Nanobody mutations against an N-acetyltransferase from Tissierellia bacterium

The site on this Tissierellia bacterium N-acetyltransferase mixes hydrophobic side chains with charged and polar ones, spread over helices and strands. A binder has to cover the greasy surface without stranding polar groups, which lose their water when buried and need new partners.

Target sequence, possibly one domain of the protein: MKIESGLDMFYIGETEEEPLAKVNYRIEYEKLYIDHVFVMPQLRGQGIAADLVEAVISYAKDKELQVVPICSYAKSYLNDRI

Starting nanobody (VHH): EVQLQASGGGLVQAGGSLRLSCAASGSIVEIEEVAWYRQSPGKERELVAKSTSGGIEYADSVKGRFTISNDAAKNTVDLQMNSLKPEDTAVYYCNAEVLLEDRWVPIGLDVWGQGTQVTVSS

Backbone model:
Amino acid sequence: MKIESGLDMFYIGETEEEPLAKVNYRIEYEKLYIDHVFVMPQLRGQGIAADLVEAVISYAKDKELQVVPICSYAKSYLNDRI
Amino acid sequence: EVQLQASGGGLVQAGGSLRLSCAASGSIVEIEEVAWYRQSPGKERELVAKSTSGGIEYADSVKGRFTISNDAAKNTVDLQMNSLKPEDTAVYYCNAEVLLEDRWVPIGLDVWGQGTQVTVSS
Repeated sequence: MKIESGLDMFYIGETEEEPLAKVNYRIEYEKLYIDHVFVMPQLRGQGIAADLVEAVISYAKDKELQVVPICSYAKSYLNDRI
Repeated sequence: EVQLQASGGGLVQAGGSLRLSCAASGSIVEIEEVAWYRQSPGKERELVAKSTSGGIEYADSVKGRFTISNDAAKNTVDLQMNSLKPEDTAVYYCNAEVLLEDRWVPIGLDVWGQGTQVTVSS
């Protein structure tokens, strides 16, 4: 599945208005906050949420931003990697 | 996985002292802020002490009796509690904002420890 870039998000789907999966972020000062991760129930269990968080991390690396996970999925994912 | 562990609790007579320790495990680049909270049965969790780059803050109820400090030899952040009162009876929790690095990306996490029970008898 192809991850697309939208306004303050990365998503999977035909449009950013009705995504099948997404990660919302916001940038304040020199930090990127991961606010919300959503995956349609029928798409869960395929690593899609992890792929979306990784896309945000890659974006944060390119912009030299610190990543701050806010939503529970992102917190757990990043803490488990260390 | 980053984890905090609070220890040092126990039973002590009023007027006594205890030293709590908060130890972090895992690959931590930096500890940016540390706080101690406590919770008594039937009450909301309250801030006891907080150490930031801007200074140290204490709850009014513990000023002059409790001291937060860094113990470099143990790699812990400690809470020295003197002149303990029955009102100090609670489960004490440590909390830290920590900085990690994952593939050269700095990651900021807000991490909580499991609590340690402090009981002060009359």

Residues are numbered sequentially along each chain, without an antibody numbering scheme. All structures and outcomes here are computed predictions about the interface, and none is measured. The starting design has no reliable binding pose. Each variant is built on the best design so far and compared with it, and mutations lie in the binder's CDR3 loop unless noted.

1. Asp102Glu + Ile107Tyr underperforms the starting design in silico. The first mutation lengthens an acid, and the second replaces a branched hydrocarbon with a phenol. Neither design settles into a dependable pose, so contacts cannot explain the difference. Both mutations are dropped.

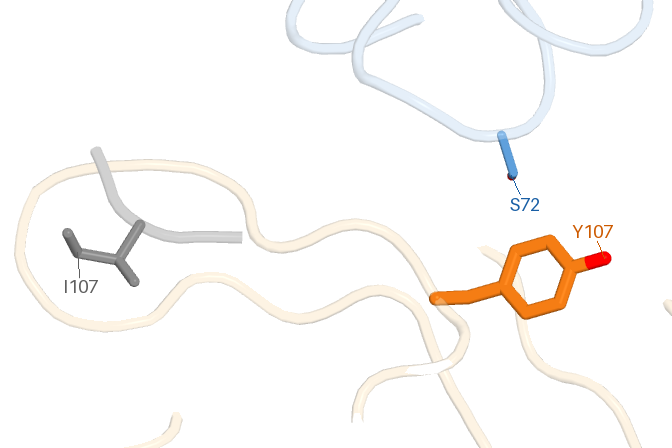
Ile107Tyr with target Ser72, the old binder laid onto the new pose; in close-ups the old side chain is gray, the new one orange and target residues blue. Here and below, any dashes link polar atoms that lie close in one sampled model; the text goes by what most predictions agree on, which may be fewer bonds.

2. Gly108Leu gives a predicted gain and becomes the best design so far. A defined pose now appears, in which Leu108 rests against Gln66 and Val68 on a target strand and forms a backbone hydrogen bond with target Val67. Leucine is less flexible than glycine and adds a hydrophobic side chain, so it plausibly both steadies the loop and covers the strand.

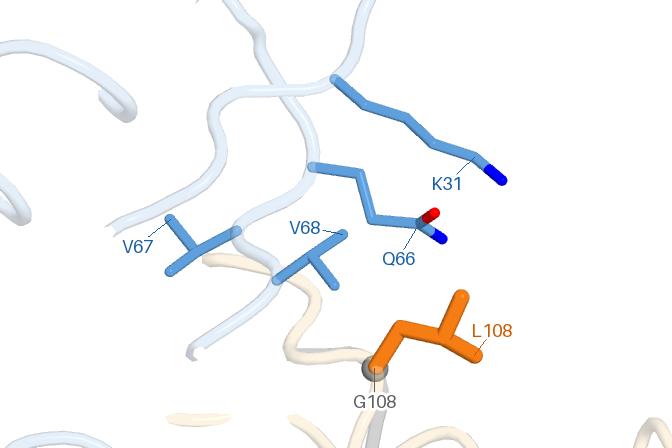
Gly108Leu with target Lys31, Gln66, Val67 and Val68.

3. Asp102Ser + Leu109Val scores far below the best design so far and is discarded. Asp102 makes a salt bridge with target Arg81 and touches Ile82, while Leu109 lies against target Lys75 and Asn79. With a charge removed and both side chains shortened, the pose becomes uncertain. Either mutation could be responsible.

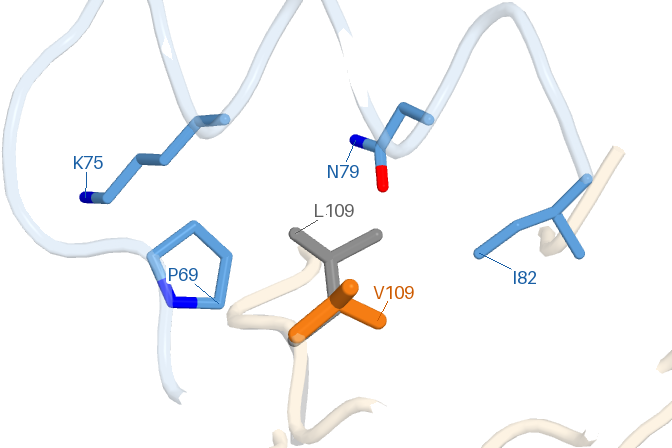
Leu109Val with target Pro69, Lys75, Asn79 and Ile82.

4. Leu100Met + Pro106Arg + Leu108Tyr is predicted to be severely damaging. In the parent, Leu100 touches target Ile82, and Pro106 and Leu108 both hydrogen-bond to the backbone of target Val67. The variant has no trustworthy pose and is dropped. Two bulky replacements may disturb the strand pairing, though the three effects cannot be separated.

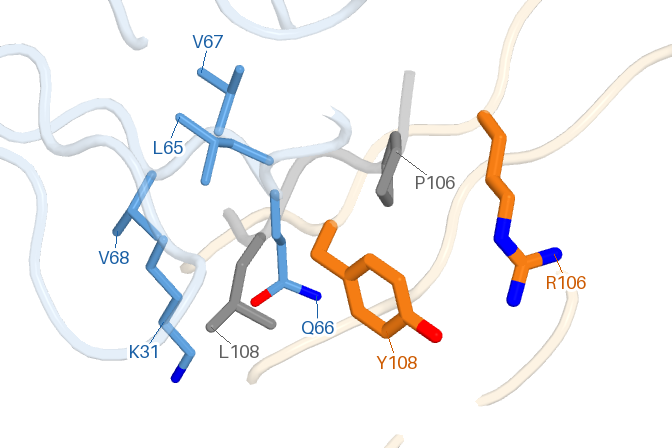
Pro106Arg + Leu108Tyr, laid onto the earlier design's pose, with target Lys31, Leu65, Gln66, Val67 and Val68.

5. Pro106Met is predicted to be tolerated, scoring about level with the best design so far, which stays in place. Methionine keeps both the contact with target Gln66 and the backbone bond to Val67, and binder Glu1 gains a backbone bond to target Ile82. The proline ring appears dispensable, which makes sense for a hydrogen bond that uses main-chain atoms.

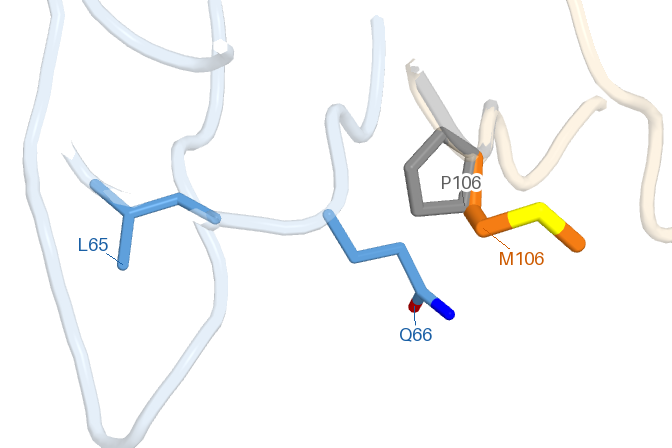
Pro106Met with target Leu65 and Gln66.

6. Asp110Leu brings a large predicted loss and is not kept. Asp110 only grazes target Lys75, yet with leucine there is no reliable pose. So light a contact does not explain the size of the effect. The acid may offer longer-range attraction to the lysine, or it may help shape the loop.

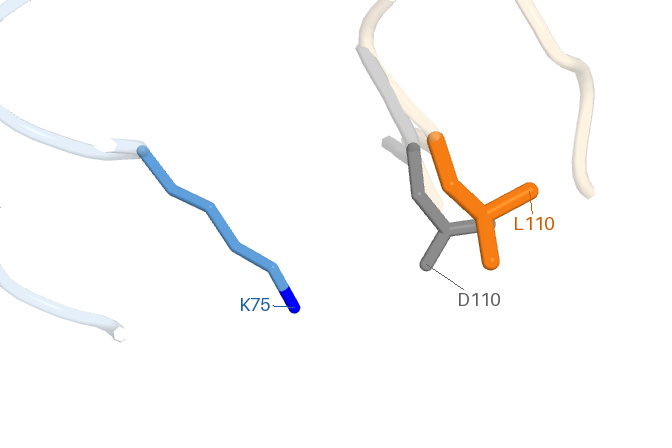
Asp110Leu with target Lys75.

7. Ile107Met is expected to be a much weaker binder and is rejected. Ile107 nestles among target Val67, Pro69, Leu78 and Ile82, and with methionine the pose is no longer well defined. Both residues are hydrophobic and similar in size, so shape is the likely issue: isoleucine branches next to the backbone and favors an extended chain, whereas methionine is long and floppy.

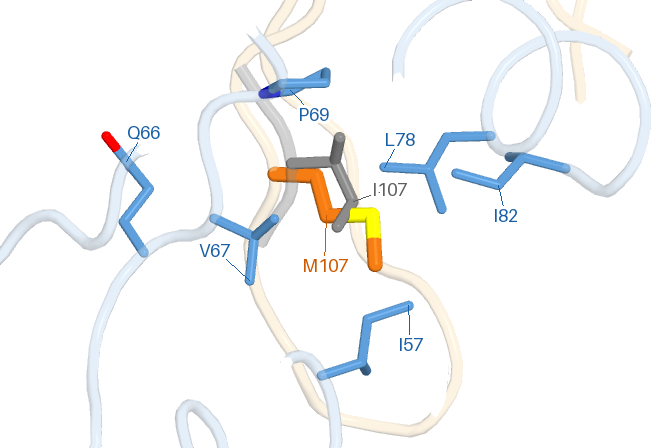
Ile107Met with target Ile57, Gln66, Val67, Pro69, Leu78 and Ile82.

8. Leu100Tyr + Asp102Phe outperforms its parent in silico and becomes the best design so far. Tyr100 touches target Ile82, as leucine does. Phe102 gives up the salt bridge and instead lies against target Leu78, Arg81 and Ile82, where a ring can cover hydrocarbon and the flat face of arginine. Binder Val2, in the framework, gains contacts with target Asn79 and Ile82, and binder Arg103 no longer sits close to the like-charged Arg81. Ile107 loses target Pro69 and Leu108 loses Gln66. The new packing at 102 is a plausible source of the gain, but the two mutations arrive together.

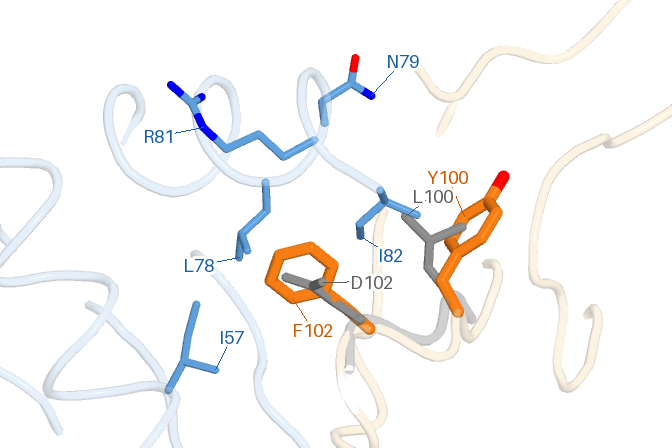
Leu100Tyr + Asp102Phe with target Ile57, Leu78, Asn79, Arg81 and Ile82.

9. Leu99Tyr + Arg103Gln + Ile107Thr underperforms badly in silico and is set aside. Tyr99 hardly reaches target Gln66, which leucine contacts, and Gln103 reduces a salt bridge with target Glu54 to a hydrogen bond. Thr107 only skims the hydrophobic patch that isoleucine fills. New contacts from binder Ser27 and Val29 to target Ile82 do not compensate. Threonine keeps the branching but is smaller and polar, making it a reasonable suspect.

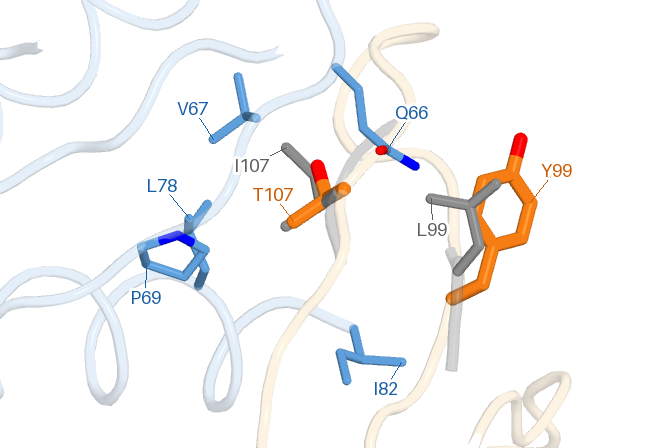
Leu99Tyr + Ile107Thr with target Gln66, Val67, Pro69, Leu78 and Ile82.

10. Phe102Ile produces a steep predicted loss, so phenylalanine stays. Isoleucine holds on to target Leu78 but loses Arg81 and Ile82. Binder Val2 also lets go of target Asn79, although binder Tyr100, Ile107 and Leu109 pick up contacts. Hydrophobicity alone seems insufficient here, and the ring's breadth and reach probably matter.

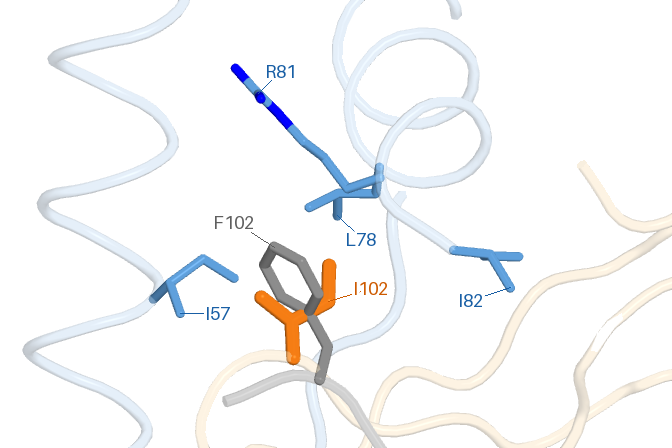
Phe102Ile with target Ile57, Leu78, Arg81 and Ile82.

11. Val105Tyr scores far below the best design so far and is discarded. Val105 fits against target Ile57, Lys61 and Val67, where a helix meets the strand. Tyrosine leaves the complex without a dependable pose, suggesting that this niche has too little room for a large ring.

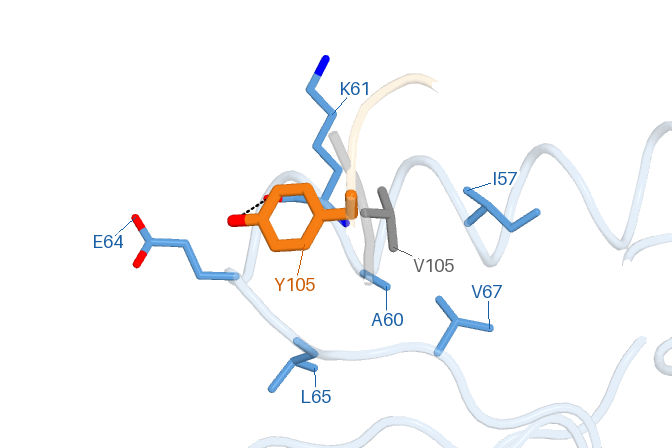
Val105Tyr with target Ile57, Ala60, Lys61, Glu64, Leu65 and Val67.

12. Arg103Asp + Leu108Gln is expected to be a weaker binder and is not adopted. Reversing the charge at 103 removes the salt bridge with target Glu54 and leaves only a faint contact with Lys61. Gln108 keeps the Val67 backbone bond and the Val68 contact, and adds hydrogen bonds to target Lys31 and Gln66. Extra hydrogen bonds need not pay, since exposed polar groups already have water as a partner, but either mutation may cause the loss.

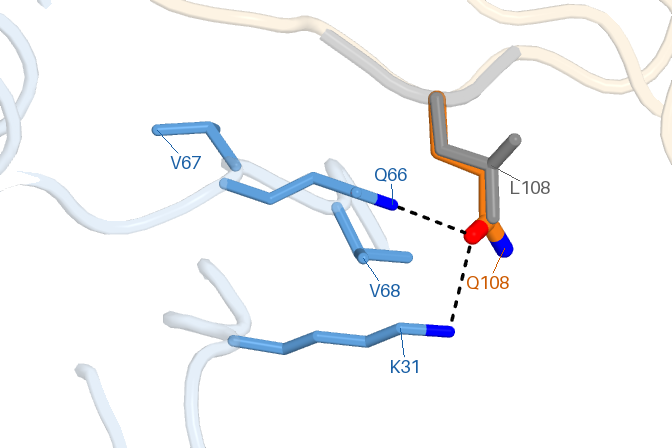
Leu108Gln with target Lys31, Gln66, Val67 and Val68.

13. Ile107Phe is predicted to be strongly damaging, and isoleucine is retained. The ring still touches target Val67, Leu78 and Ile82, and even reaches Ile57. However, binder Phe102 loses target Leu78 and binder Val2 loses Asn79. The larger side chain seems to gain its contacts by crowding its neighbors.

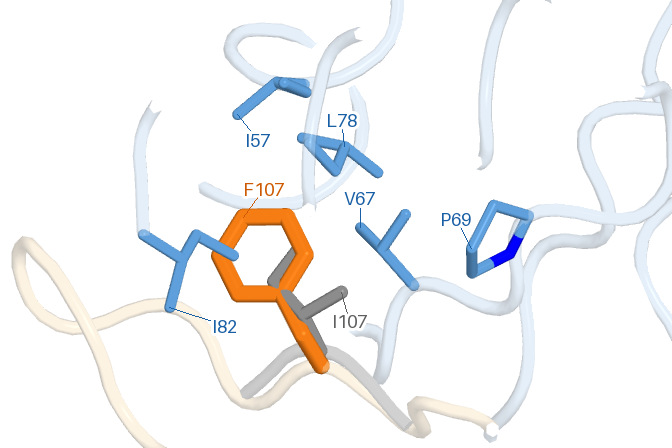
Ile107Phe with target Ile57, Val67, Pro69, Leu78 and Ile82.

14. Arg103Phe + Pro106Ala + Ile107Leu leads to a large predicted loss and is dropped. These positions supply the salt bridge to target Glu54, a backbone bond to Val67 and the packing on Leu78 and Ile82, and the variant has no reliable pose. The result fits a need for isoleucine's shape at 107, though it does not test leucine alone.

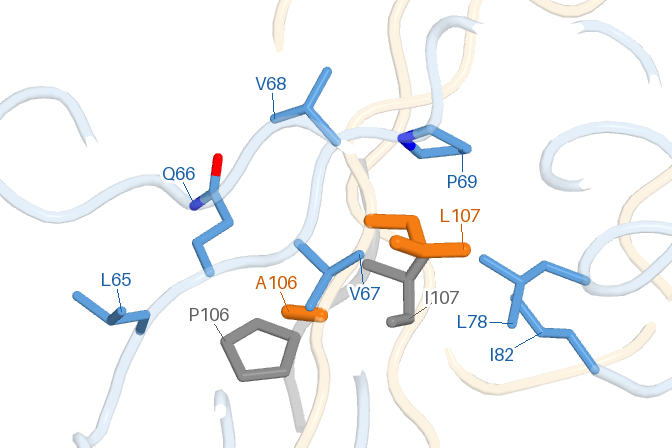
Pro106Ala + Ile107Leu, laid onto the earlier design's pose, with target Leu65, Gln66, Val67, Val68, Pro69, Leu78 and Ile82.

15. Glu33Thr + Pro106Leu + Leu108Gly scores below the best design so far and is not carried forward. Position 33, in CDR1, makes no steady target contact either way, and Leu106 keeps proline's contacts. Gly108 retains the backbone bond to target Val67 but has no side chain to cover Val68. That lost packing is a likely cost, in line with variant 2.

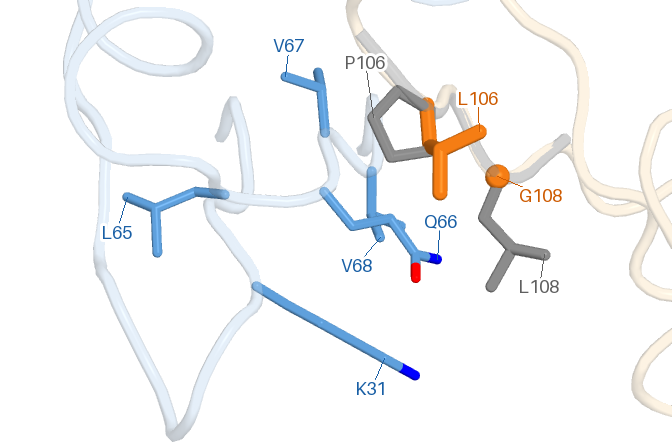
Pro106Leu + Leu108Gly with target Lys31, Leu65, Gln66, Val67 and Val68.

16. Leu99His + Pro106Thr + Leu109Ala underperforms in silico and is also dropped. His99 and Thr106 both lose touch with target Gln66, although the backbone bond from 106 to Val67 survives. Ala109 gives up leucine's contacts with target Pro69 and Ile82. Thinner packing at these positions probably outweighs new contacts elsewhere, such as binder Phe102 against target Glu54.

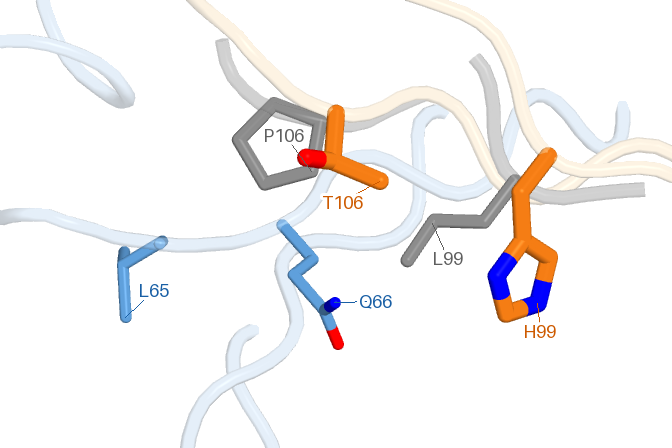
Leu99His + Pro106Thr with target Leu65 and Gln66.

17. Leu99Ser + Tyr100Ala + Arg103His is predicted to be advantageous and is kept. Ser99 and Ala100 only brush target Gln66 and Ile82, respectively, and His103 trades the Glu54 salt bridge for a slight touch on Lys61. Binder Val2 also loses contacts. Meanwhile, binder Phe102 gains target Glu54, Leu108 regains Gln66 and Leu109 gains Asn79. The mutated residues' own contacts do not explain the gain; smaller side chains may let the rest of the loop seat better.

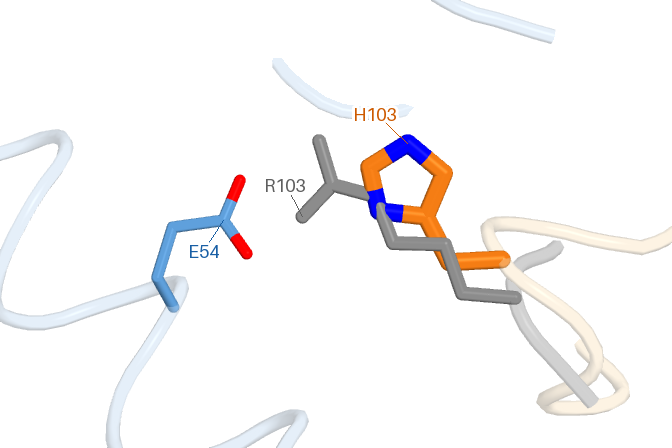
Arg103His with target Glu54.

Variant 17 is the best design overall. It scores far above the start and has a confidently predicted interface. Relative to the starting sequence, it carries Leu99Ser + Leu100Ala + Asp102Phe + Arg103His + Gly108Leu.

Final sequence: EVQLQASGGGLVQAGGSLRLSCAASGSIVEIEEVAWYRQSPGKERELVAKSTSGGIEYADSVKGRFTISNDAAKNTVDLQMNSLKPEDTAVYYCNAEVSAEFHWVPILLDVWGQGTQVTVSS

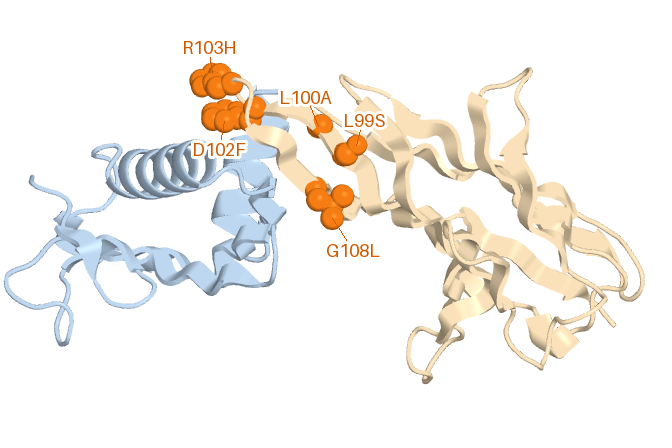
The whole final complex, with the target pale blue, the binder pale orange and side chains that differ from the start as orange spheres.

The predictions favor a CDR3 that pairs with the target strand, through backbone bonds from binder positions 106 and 108 to target Val67, and lays well-fitted hydrophobic side chains around it. Position 102 favors an aromatic ring, which in the final design spans target Glu54, Ile57, Leu78, Arg81 and Ile82. Position 105 suits a compact valine against Ile57 and Lys61, and 107 suits isoleucine against Val67 and Leu78. Leucine at 108 covers target Gln66 and Val68, and leucine at 109 covers Pro69 and Asn79. Position 110 favors aspartate, which ends up in a salt bridge with target Lys75. At the edge, binder Glu1 and Val2 meet target Asn79, though Glu1 sits near the like-charged Asp80.

There is more freedom at binder position 106, which accepts methionine, and the final design does without large side chains at 99 and 100 or a salt bridge from 103. The predictions argue against a bulky ring at 105, a larger or more flexible residue at 107, trading the ring at 102 for a branched side chain, stripping the side chain from 108, and replacing the acid at 110 with a hydrophobic residue.